Researcher: A tryptophan stands out in one loop of this site, on a PaaI family thioesterase from Haloarculaceae. The binder is an 88-residue minibinder.

The target sequence is MTDEPPPERNISDDQYGSNTGFNPSGDNPLEQLREHAAEHPLIDEMGITFESFEDGTLRASIPHNDQWSNPGMEGALHGGMVVAYLDTVMGFTIMASVADQPLTSGPTINLNTNFLSPANDALFATGEIVRTGASSAVVDGTLENADTGEAVATAQGVWRVYTDD

The starting binder is SIVWEPDYVTFNFGGRTYRIPVDNLDEIDDVFNNVDEDVSLREFLEQLMPYVEVDNVDIDDMSKMEMGFLIQMLQFIVAVALARRANQ

Predicted structure:
Amino acid sequence: MTDEPPPERNISDDQYGSNTGFNPSGDNPLEQLREHAAEHPLIDEMGITFESFEDGTLRASIPHNDQWSNPGMEGALHGGMVVAYLDTVMGFTIMASVADQPLTSGPTINLNTNFLSPANDALFATGEIVRTGASSAVVDGTLENADTGEAVATAQGVWRVYTDD
Amino acid sequence: SIVWEPDYVTFNFGGRTYRIPVDNLDEIDDVFNNVDEDVSLREFLEQLMPYVEVDNVDIDDMSKMEMGFLIQMLQFIVAVALARRANQ
């Protein structure tokens, strides 16, 4: 091994290739994320279900929520809620990606969103890690209509990351 | 869950009830937009807490993870509340 493996590299085959390699209790990033999400009032309020987390990619499903929809726009979500869904899923992508490292995910530094079509149906959300550093992480995100697969929005953003002392 | 009222947004986290006065939403948003790159989690949270009502909070008793979640919760709730206000 001539590489200077990152901390996650030293445990990589333990973390994602076997349940015993990550934690004897069977903890893995998706299970840890779901456990935290179950106690997180924002995730519950927004109705987000995390479906998979592999290779730095978090996938989630979101039912259509009339509570945050604009009735006069065929039930489309308010633009701010589209941003909130992306921000949340992308933020939890960082949280899941650093769960086994001496890092703590922090708040959003910036988030740029492109609105492509109305969010008037259930959604599939994706967060993809671009890079995780010692002080920040970059994530790409997408929302698509769960019925048609049409792109609803895309985003790119940067999150603070804090090293454990 | 989150309780959305005309004057407050209320949520429970870490065994505490937090209330965000709607009049303080812009100030909280300004903190997130203007915080220095090098602030610690504790310092970040200390800048936010004057605008949030909570009984008997002691930041010294929070872990880094709890502080990070609370900051994230505040950021998300404020963003949603501002978005709802703009569309009314």
């Amino acid at each position: 091994m001539t590489d200077e493996p990152p901390p996650e590299r030293n445990i990589s085959d333990d973390q994602y290739g076997s349940n015993t390699g990550f934690n004897p209790s069977g903890d893995n990033p998706l299970e840890q994320l779901r456990e935290h999400a179950a106690e997180h009032p924002l995730i519950d309020e927004m109705g987000i279900t995390f479906e998979s987390f592999e290779d730095g990619t978090l996938r989630a499903s979101i039912p259509h929520n009339d509570q945050w929809s604009n009735p006069g726009m065929e039930g489309a979500l308010h633009g701010g809620m589209v941003v909130a869904y992306l921000d949340t899923v992308m933020g939890f992508t960082i949280m899941a990606s650093v769960a086994d490292q001496p890092l703590t995910s922090g708040p959003t530094i910036n988030l740029n969103t492109n609105f492509l079509s109305p969010a008037n149906d259930a959604l599939f959300a994706t967060g993809e890690i671009v890079r995780t550093g010692a002080s920040s992480a970059v994530v790409d995100g997408t929302l698509e209509n769960a019925d048609t697969g049409e792109a609803v929005a895309t985003a790119q953003g940067v999150w603070r990351v804090y090293t454990d002392d | 869950s989150i309780v959305w009222e005309p004057d407050y947004v209320t949520f429970n986290f870490g065994g505490r009830t937090y209330r965000i006065p709607v009049d303080n939403l812009d100030e909280i948003d300004d903190v997130f937009n203007n915080v220095d790159e090098d602030v610690s989690l504790r310092e970040f949270l200390e800048q936010l807490m004057p605008y949030v009502e909570v009984d008997n909070v002691d930041i010294d008793d929070m872990s880094k993870m709890e502080m990070g979640f609370l900051i994230q919760m505040l950021q998300f709730i404020v963003a949603v509340a501002l978005a709802r206000r703009a569309n009314q």

How much can we know about this pair?

Modeller: Every structure and outcome here is computed, and none is measured. The starting design cannot be placed on the target with confidence. Each variant is compared with the parent, the best design so far.

Researcher: What happens with F44M in the binder's second helix and R84N in its third?

Modeller: The pair is predicted to weaken binding. It gives up an aromatic ring and a positive charge, but neither design has a reliable pose, so contacts cannot explain the result.

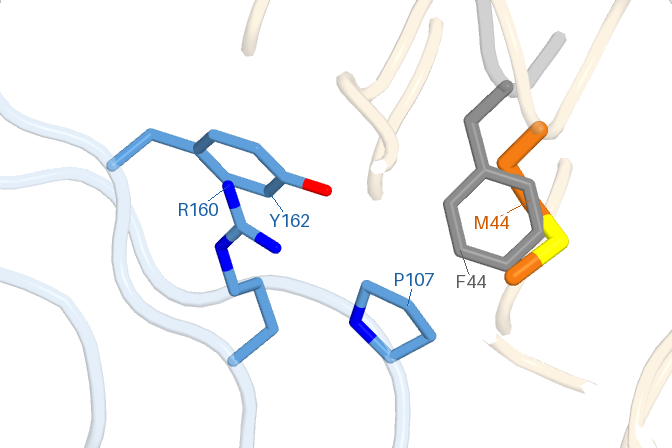
The binder's F44M is shown near target P107, R160 and Y162, with the old side chain gray, the new one orange and target residues blue. Only one of the repeated predictions is pictured each time, with dashes for its possible hydrogen bonds; the description keeps to bonds found in a majority of the models.

Researcher: What about M65K, in the third helix?

Modeller: This swap is predicted to strengthen binding, and a definite pose emerges. The lysine forms a salt bridge with target D164 and hydrogen bonds to the backbone of target Q101 and L103. Methionine has no charged tip to offer an acid or backbone carbonyls, which probably explains the gain. This variant becomes the parent.

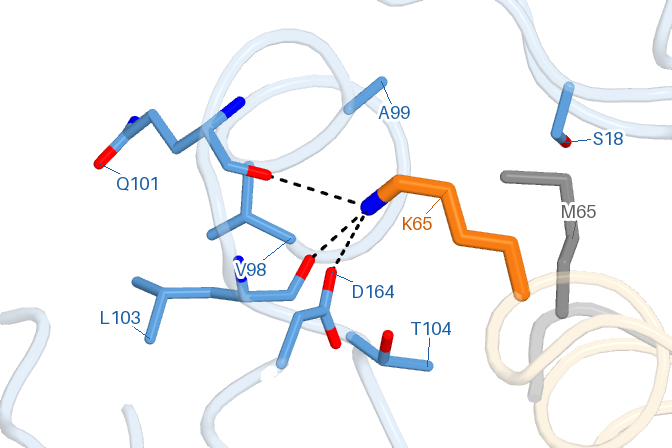
M65K is shown with target Q101, L103 and D164.

Researcher: And its neighbour, with E66H?

Modeller: The predicted effect is neutral. Glutamate rests against target T20, whereas histidine leans on target Y16. One contact seems to be worth about as much as the other, and the parent keeps E66.

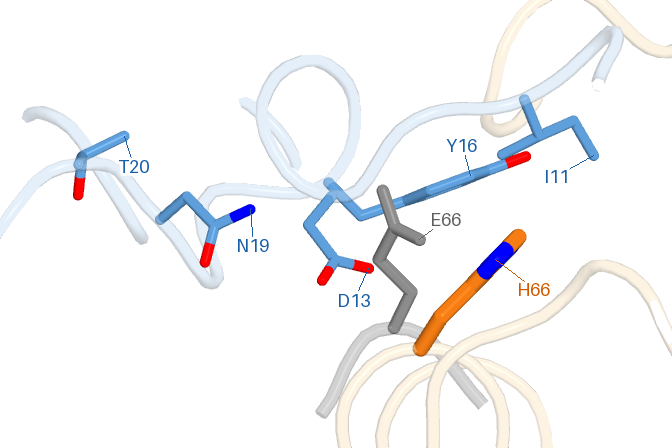
E66H is shown near target Y16 and T20.

Researcher: How does M73A fare, further along that helix?

Modeller: It is predicted to leave binding about the same. Alanine still touches target H40 and P41, as methionine does, and the binder's I77 settles against P41. The long side chain appears dispensable, but the parent stands.

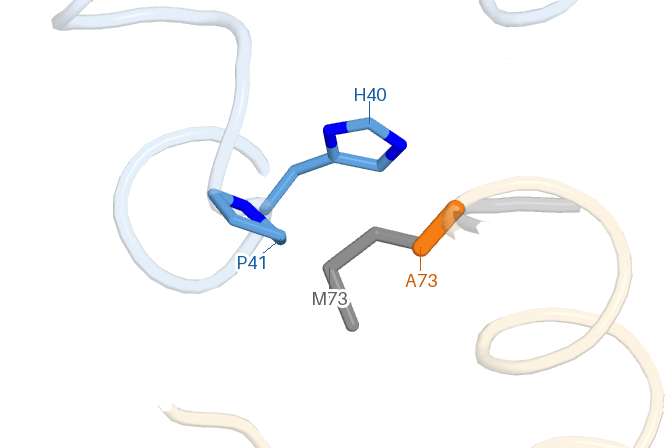
M73A is shown beside target H40 and P41.

Researcher: Suppose the same helix takes F69L and I77F.

Modeller: Together they are predicted to be deleterious, and the pose becomes uncertain. In the parent, F69 lies against target H36 and H40, while I77 only grazes target P41 and L42. Losing a ring beside the histidines could hurt, as could adding bulk at 77, but the effects cannot be separated.

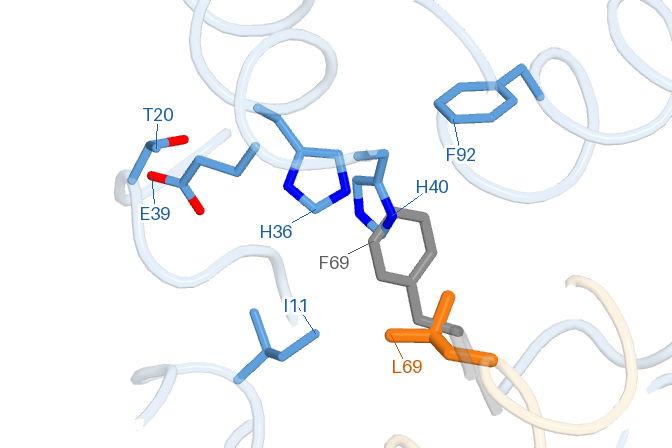
F69L is shown near target H36, H40 and F92.

Researcher: What does I77Q do alone?

Modeller: Binding is predicted to weaken, with no dependable pose. Although isoleucine makes only slight contact with target P41 and L42, both are nonpolar, and a glutamine amide may find no partner there.

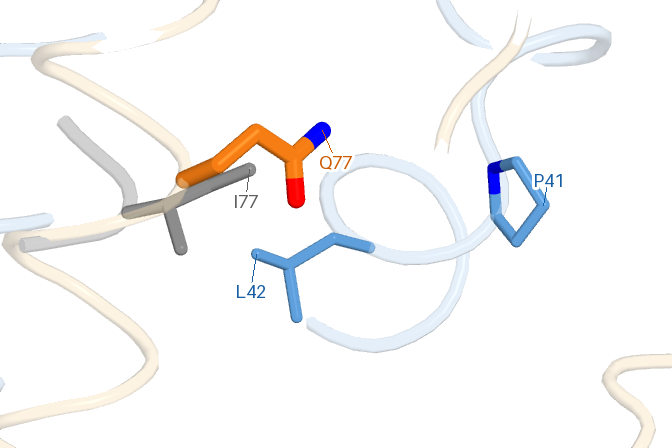
I77Q is shown beside target P41 and L42.

Researcher: What about F11R in the binder's second strand, with Q72E in the third helix?

Modeller: That variant is predicted to be strongly deleterious and has no trustworthy placement. The parent's F11 covers target P41, while Q72 lies along target S105 and G106, hydrogen bonding to S105 and the backbone of G106. Both swaps put a charge where a neutral side chain fits, and either could be costly.

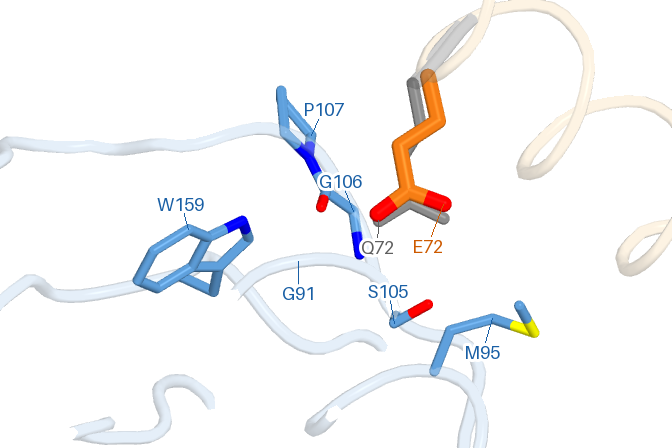
Q72E is shown near target M95, S105 and G106, with the variant laid onto the earlier design's pose.

Researcher: And Q75A, a turn further on?

Modeller: Weaker binding is predicted, and confidence in the pose goes. Glutamine sits against target P107 and T108 and hydrogen bonds to the backbone of T108. Alanine has neither the reach nor the amide, so this single swap suggests that those contacts matter.

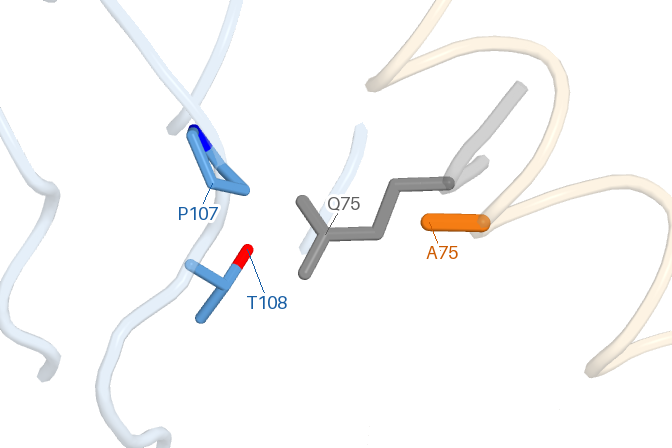
Q75A is shown with target P107 and T108.

Researcher: What comes of L41H in the second helix and F76W in the third?

Modeller: They are predicted to weaken binding greatly, leaving the pose unresolved. In the parent, L41 meets target T104 and Y162, and F76 nestles among target L42, D87, T88 and F92. Histidine adds polarity and tryptophan may overfill its hollow, though neither is isolated here.

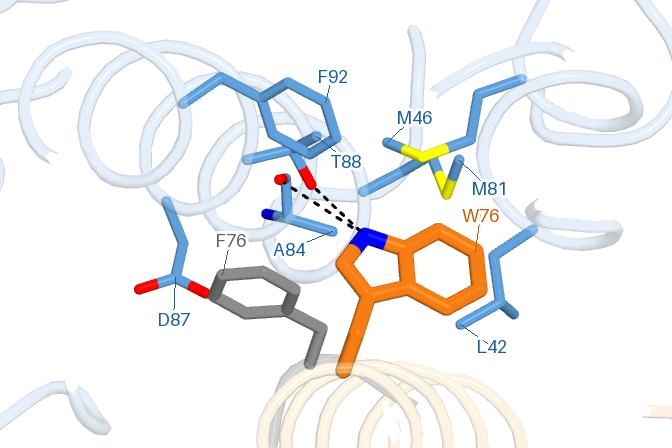
F76W is shown among target L42, D87, T88 and F92.

Researcher: How about I77V with N87S, near the binder's end?

Modeller: This combination is predicted to be neutral, so the parent is retained. Valine rests on target L42, which isoleucine only brushes, and serine touches target H78 as asparagine does. Beside the glutamine result, that suggests position 77 suits a modest nonpolar side chain.

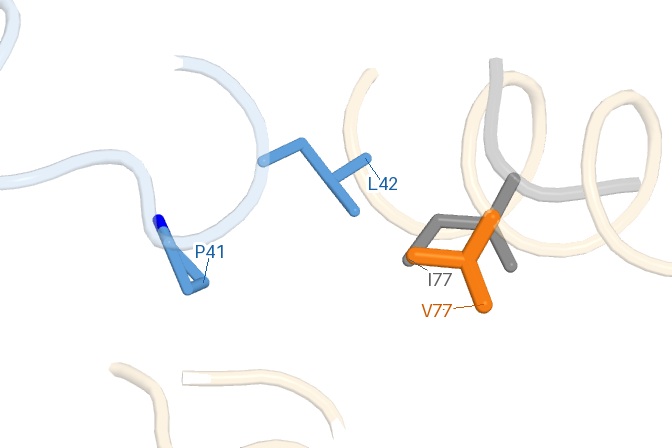
I77V is shown beside target P41 and L42.

Researcher: What if F11Y is paired with R84Q?

Modeller: A large loss of binding is predicted, without a clear pose. The parent has F11 on target P41 and R84 against the loop tryptophan, target W68. Tyrosine adds a hydroxyl near a nonpolar contact, and glutamine shortens the side chain beside W68 and removes its charge. Their shares are unknown.

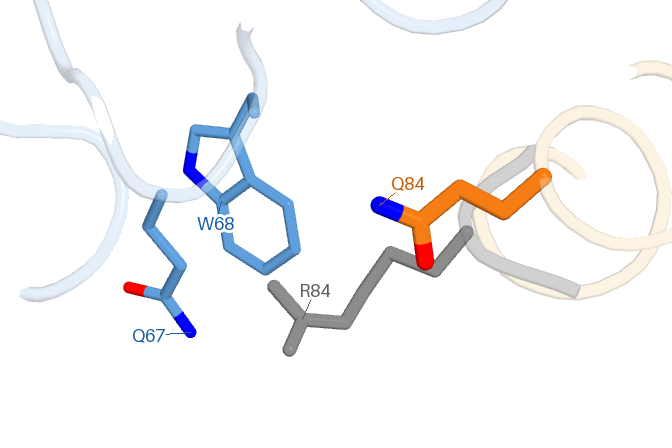
R84Q is shown near target Q67 and W68.

Researcher: And D23S, in the binder's first helix?

Modeller: No real change in binding is predicted. Neither aspartate nor serine makes lasting contact with the target, which fits a position outside the interface. D23 stays.

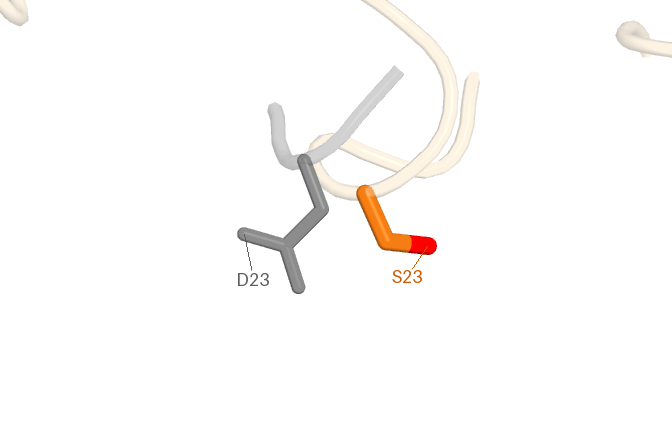
D23S is shown with no target residue close enough to draw.

Researcher: What does F11M do by itself?

Modeller: It is predicted to be deleterious, and the binder can no longer be placed reliably. Methionine is still hydrophobic, but lacks the flat face that phenylalanine lays on target P41. With the arginine and tyrosine variants also faring badly, albeit alongside other swaps, a plain aromatic ring seems preferred.

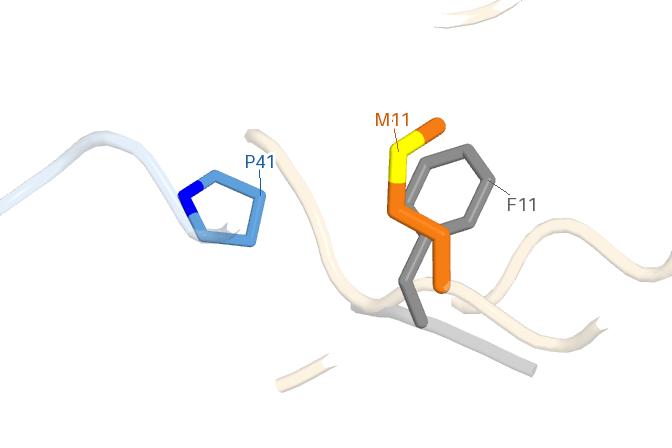
F11M is shown beside target P41.

Researcher: What about M73S and V80Y, both in the third helix?

Modeller: These are predicted to strengthen binding greatly. Serine replaces methionine's contact with target H40 and P41 by a hydrogen bond to H40. Valine touches only target L42, whereas tyrosine also reaches E45, M46, W68 and M81 and hydrogen bonds to W68. Elsewhere, binder F13 meets target P41, binder Q72 meets target M95, and binder F69 gains target G21 while leaving H36. The tyrosine plausibly fills unused space, but the credit belongs to the pair, and both enter the parent.

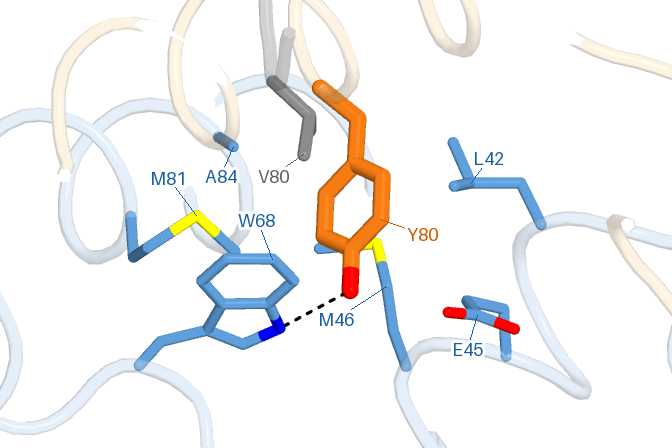
V80Y is shown among target L42, E45, M46, W68 and M81.

Researcher: How does that parent take V35Y, in a binder loop, with L41A?

Modeller: The prediction is weaker binding. Valine hydrogen bonds through its backbone to target R160; tyrosine also bonds to R160 and lies against it and I109. Alanine keeps leucine's contact with target Y162 but loses T104. Binder E37 and R84 gain polar contacts with target R160 and E45, respectively, while binder F13, F44 and K65 lose contacts with target P41, P107 and Q101. The gains apparently fail to cover the losses, and the parent is unchanged.

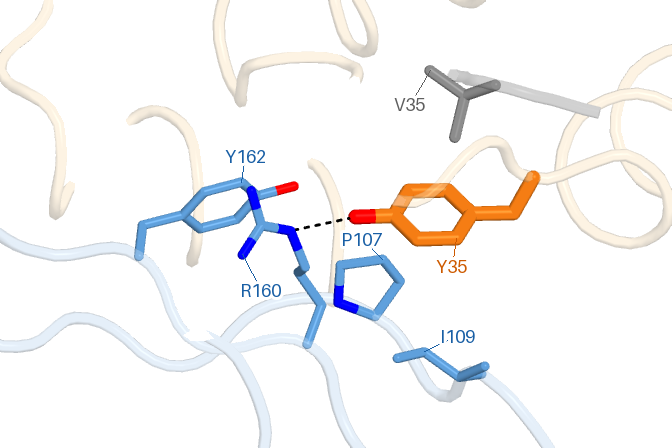
V35Y is shown near target P107, I109, R160 and Y162.

Researcher: And F13L in the second strand, together with Q72M?

Modeller: That variant is predicted to be strongly beneficial. Leucine at 13 touches target H40, where phenylalanine touches P41. Methionine gives up glutamine's hydrogen bonds to target S105 and G106, but stays against both and M95, and adds G91. Binder Y80 also gains a hydrogen bond to target E45. A long nonpolar chain may suit this glycine- and methionine-lined surface better than an amide, though neither swap is seen alone. Both are carried forward.

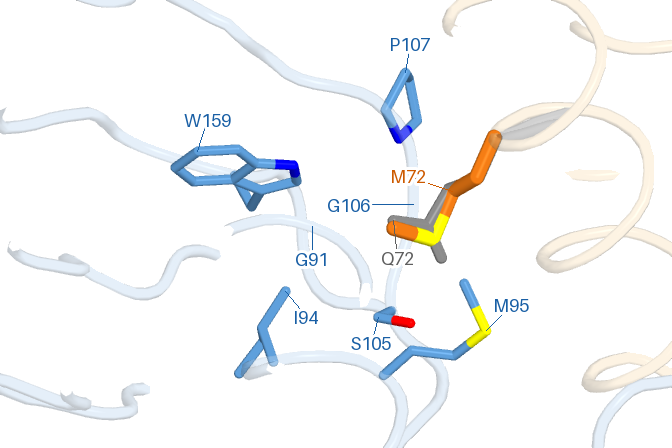
Q72M is shown among target G91, M95, S105 and G106.

Researcher: What happens with F69T and M72V?

Modeller: Binding is predicted to weaken sharply. F69 spans target G21, F22, H40 and M95, whereas threonine scarcely reaches H40. Valine keeps only target G106 from methionine's contacts. Binder R84 gains a salt bridge with target E45, but binder L13, K64 and K65 lose contacts with target H40, D164 and V98, respectively. The short, branched side chains probably leave the interface underfilled, so the parent stays.

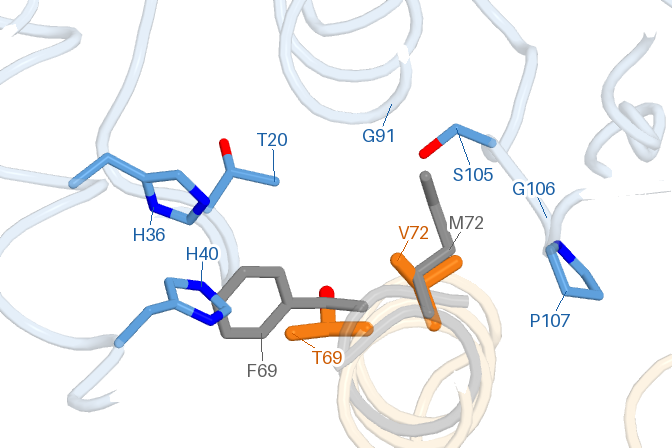
M72V and F69T are shown near target T20, H40, G91 and G106.

Researcher: What about Q75R with A81S, also in the third helix?

Modeller: The pair is predicted to be deleterious. Arginine forms a salt bridge with target D87 and still touches P107, but loses glutamine's contact and hydrogen bonds with T108. Position 81 has no persistent target contact either way, and binder L13 slips off target H40. As with Q75A, losing T108 is a likely cause, although the serine could contribute.

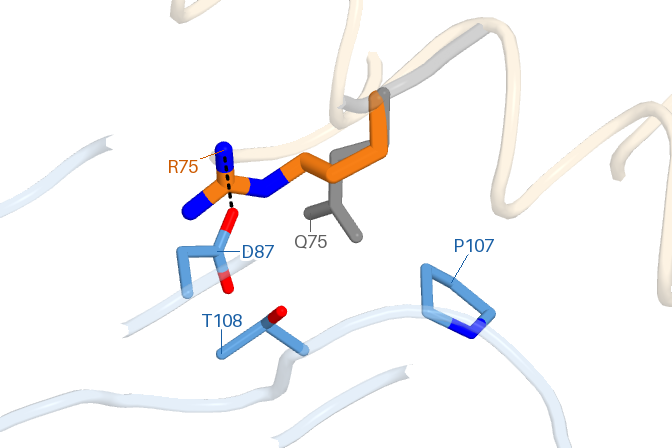
Q75R is shown with target D87, P107 and T108.

Researcher: Which design comes out best overall?

Modeller: It carries F13L, M65K, Q72M, M73S and V80Y. It is predicted to bind far more strongly than the start, with a confidently modelled interface.

Its sequence is SIVWEPDYVTFNLGGRTYRIPVDNLDEIDDVFNNVDEDVSLREFLEQLMPYVEVDNVDIDDMSKKEMGFLIMSLQFIVAYALARRANQ

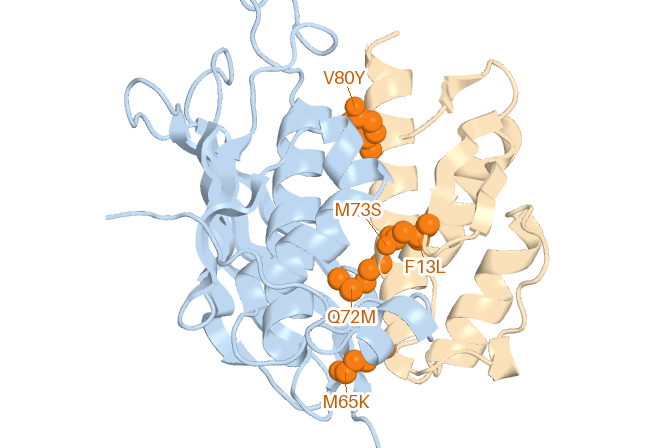
The whole final complex is shown with the target pale blue, the binder pale orange and the side chains that differ from the start as orange spheres.

Researcher: So what does this target want from a binder?

Modeller: The predictions favor a long helix with well-fitted nonpolar side chains in the middle and polar anchors around them. On the binder, that means phenylalanine at 69 near target F22 and H40, methionine at 72 across target G91, M95 and G106, and phenylalanine at 76 by target L42 and F92. Tyrosine at 80 reaches target E45 and W68, and serine at 73 bonds to target H40. The support for these choices comes mostly from paired swaps.

Single swaps give clearer evidence for lysine at 65, facing target D164 and nearby backbone, glutamine at 75 for target T108, and phenylalanine at 11 over target P41. The predictions also favor a modest nonpolar residue at 77 and designs with leucine at 13 and 41, while the swaps at 23 and 66 matter little. They argue against shortening 69 and 72 together, putting an amide at 77, removing the ring at 11, or trading the hydrogen bonds to target T108 for a salt bridge.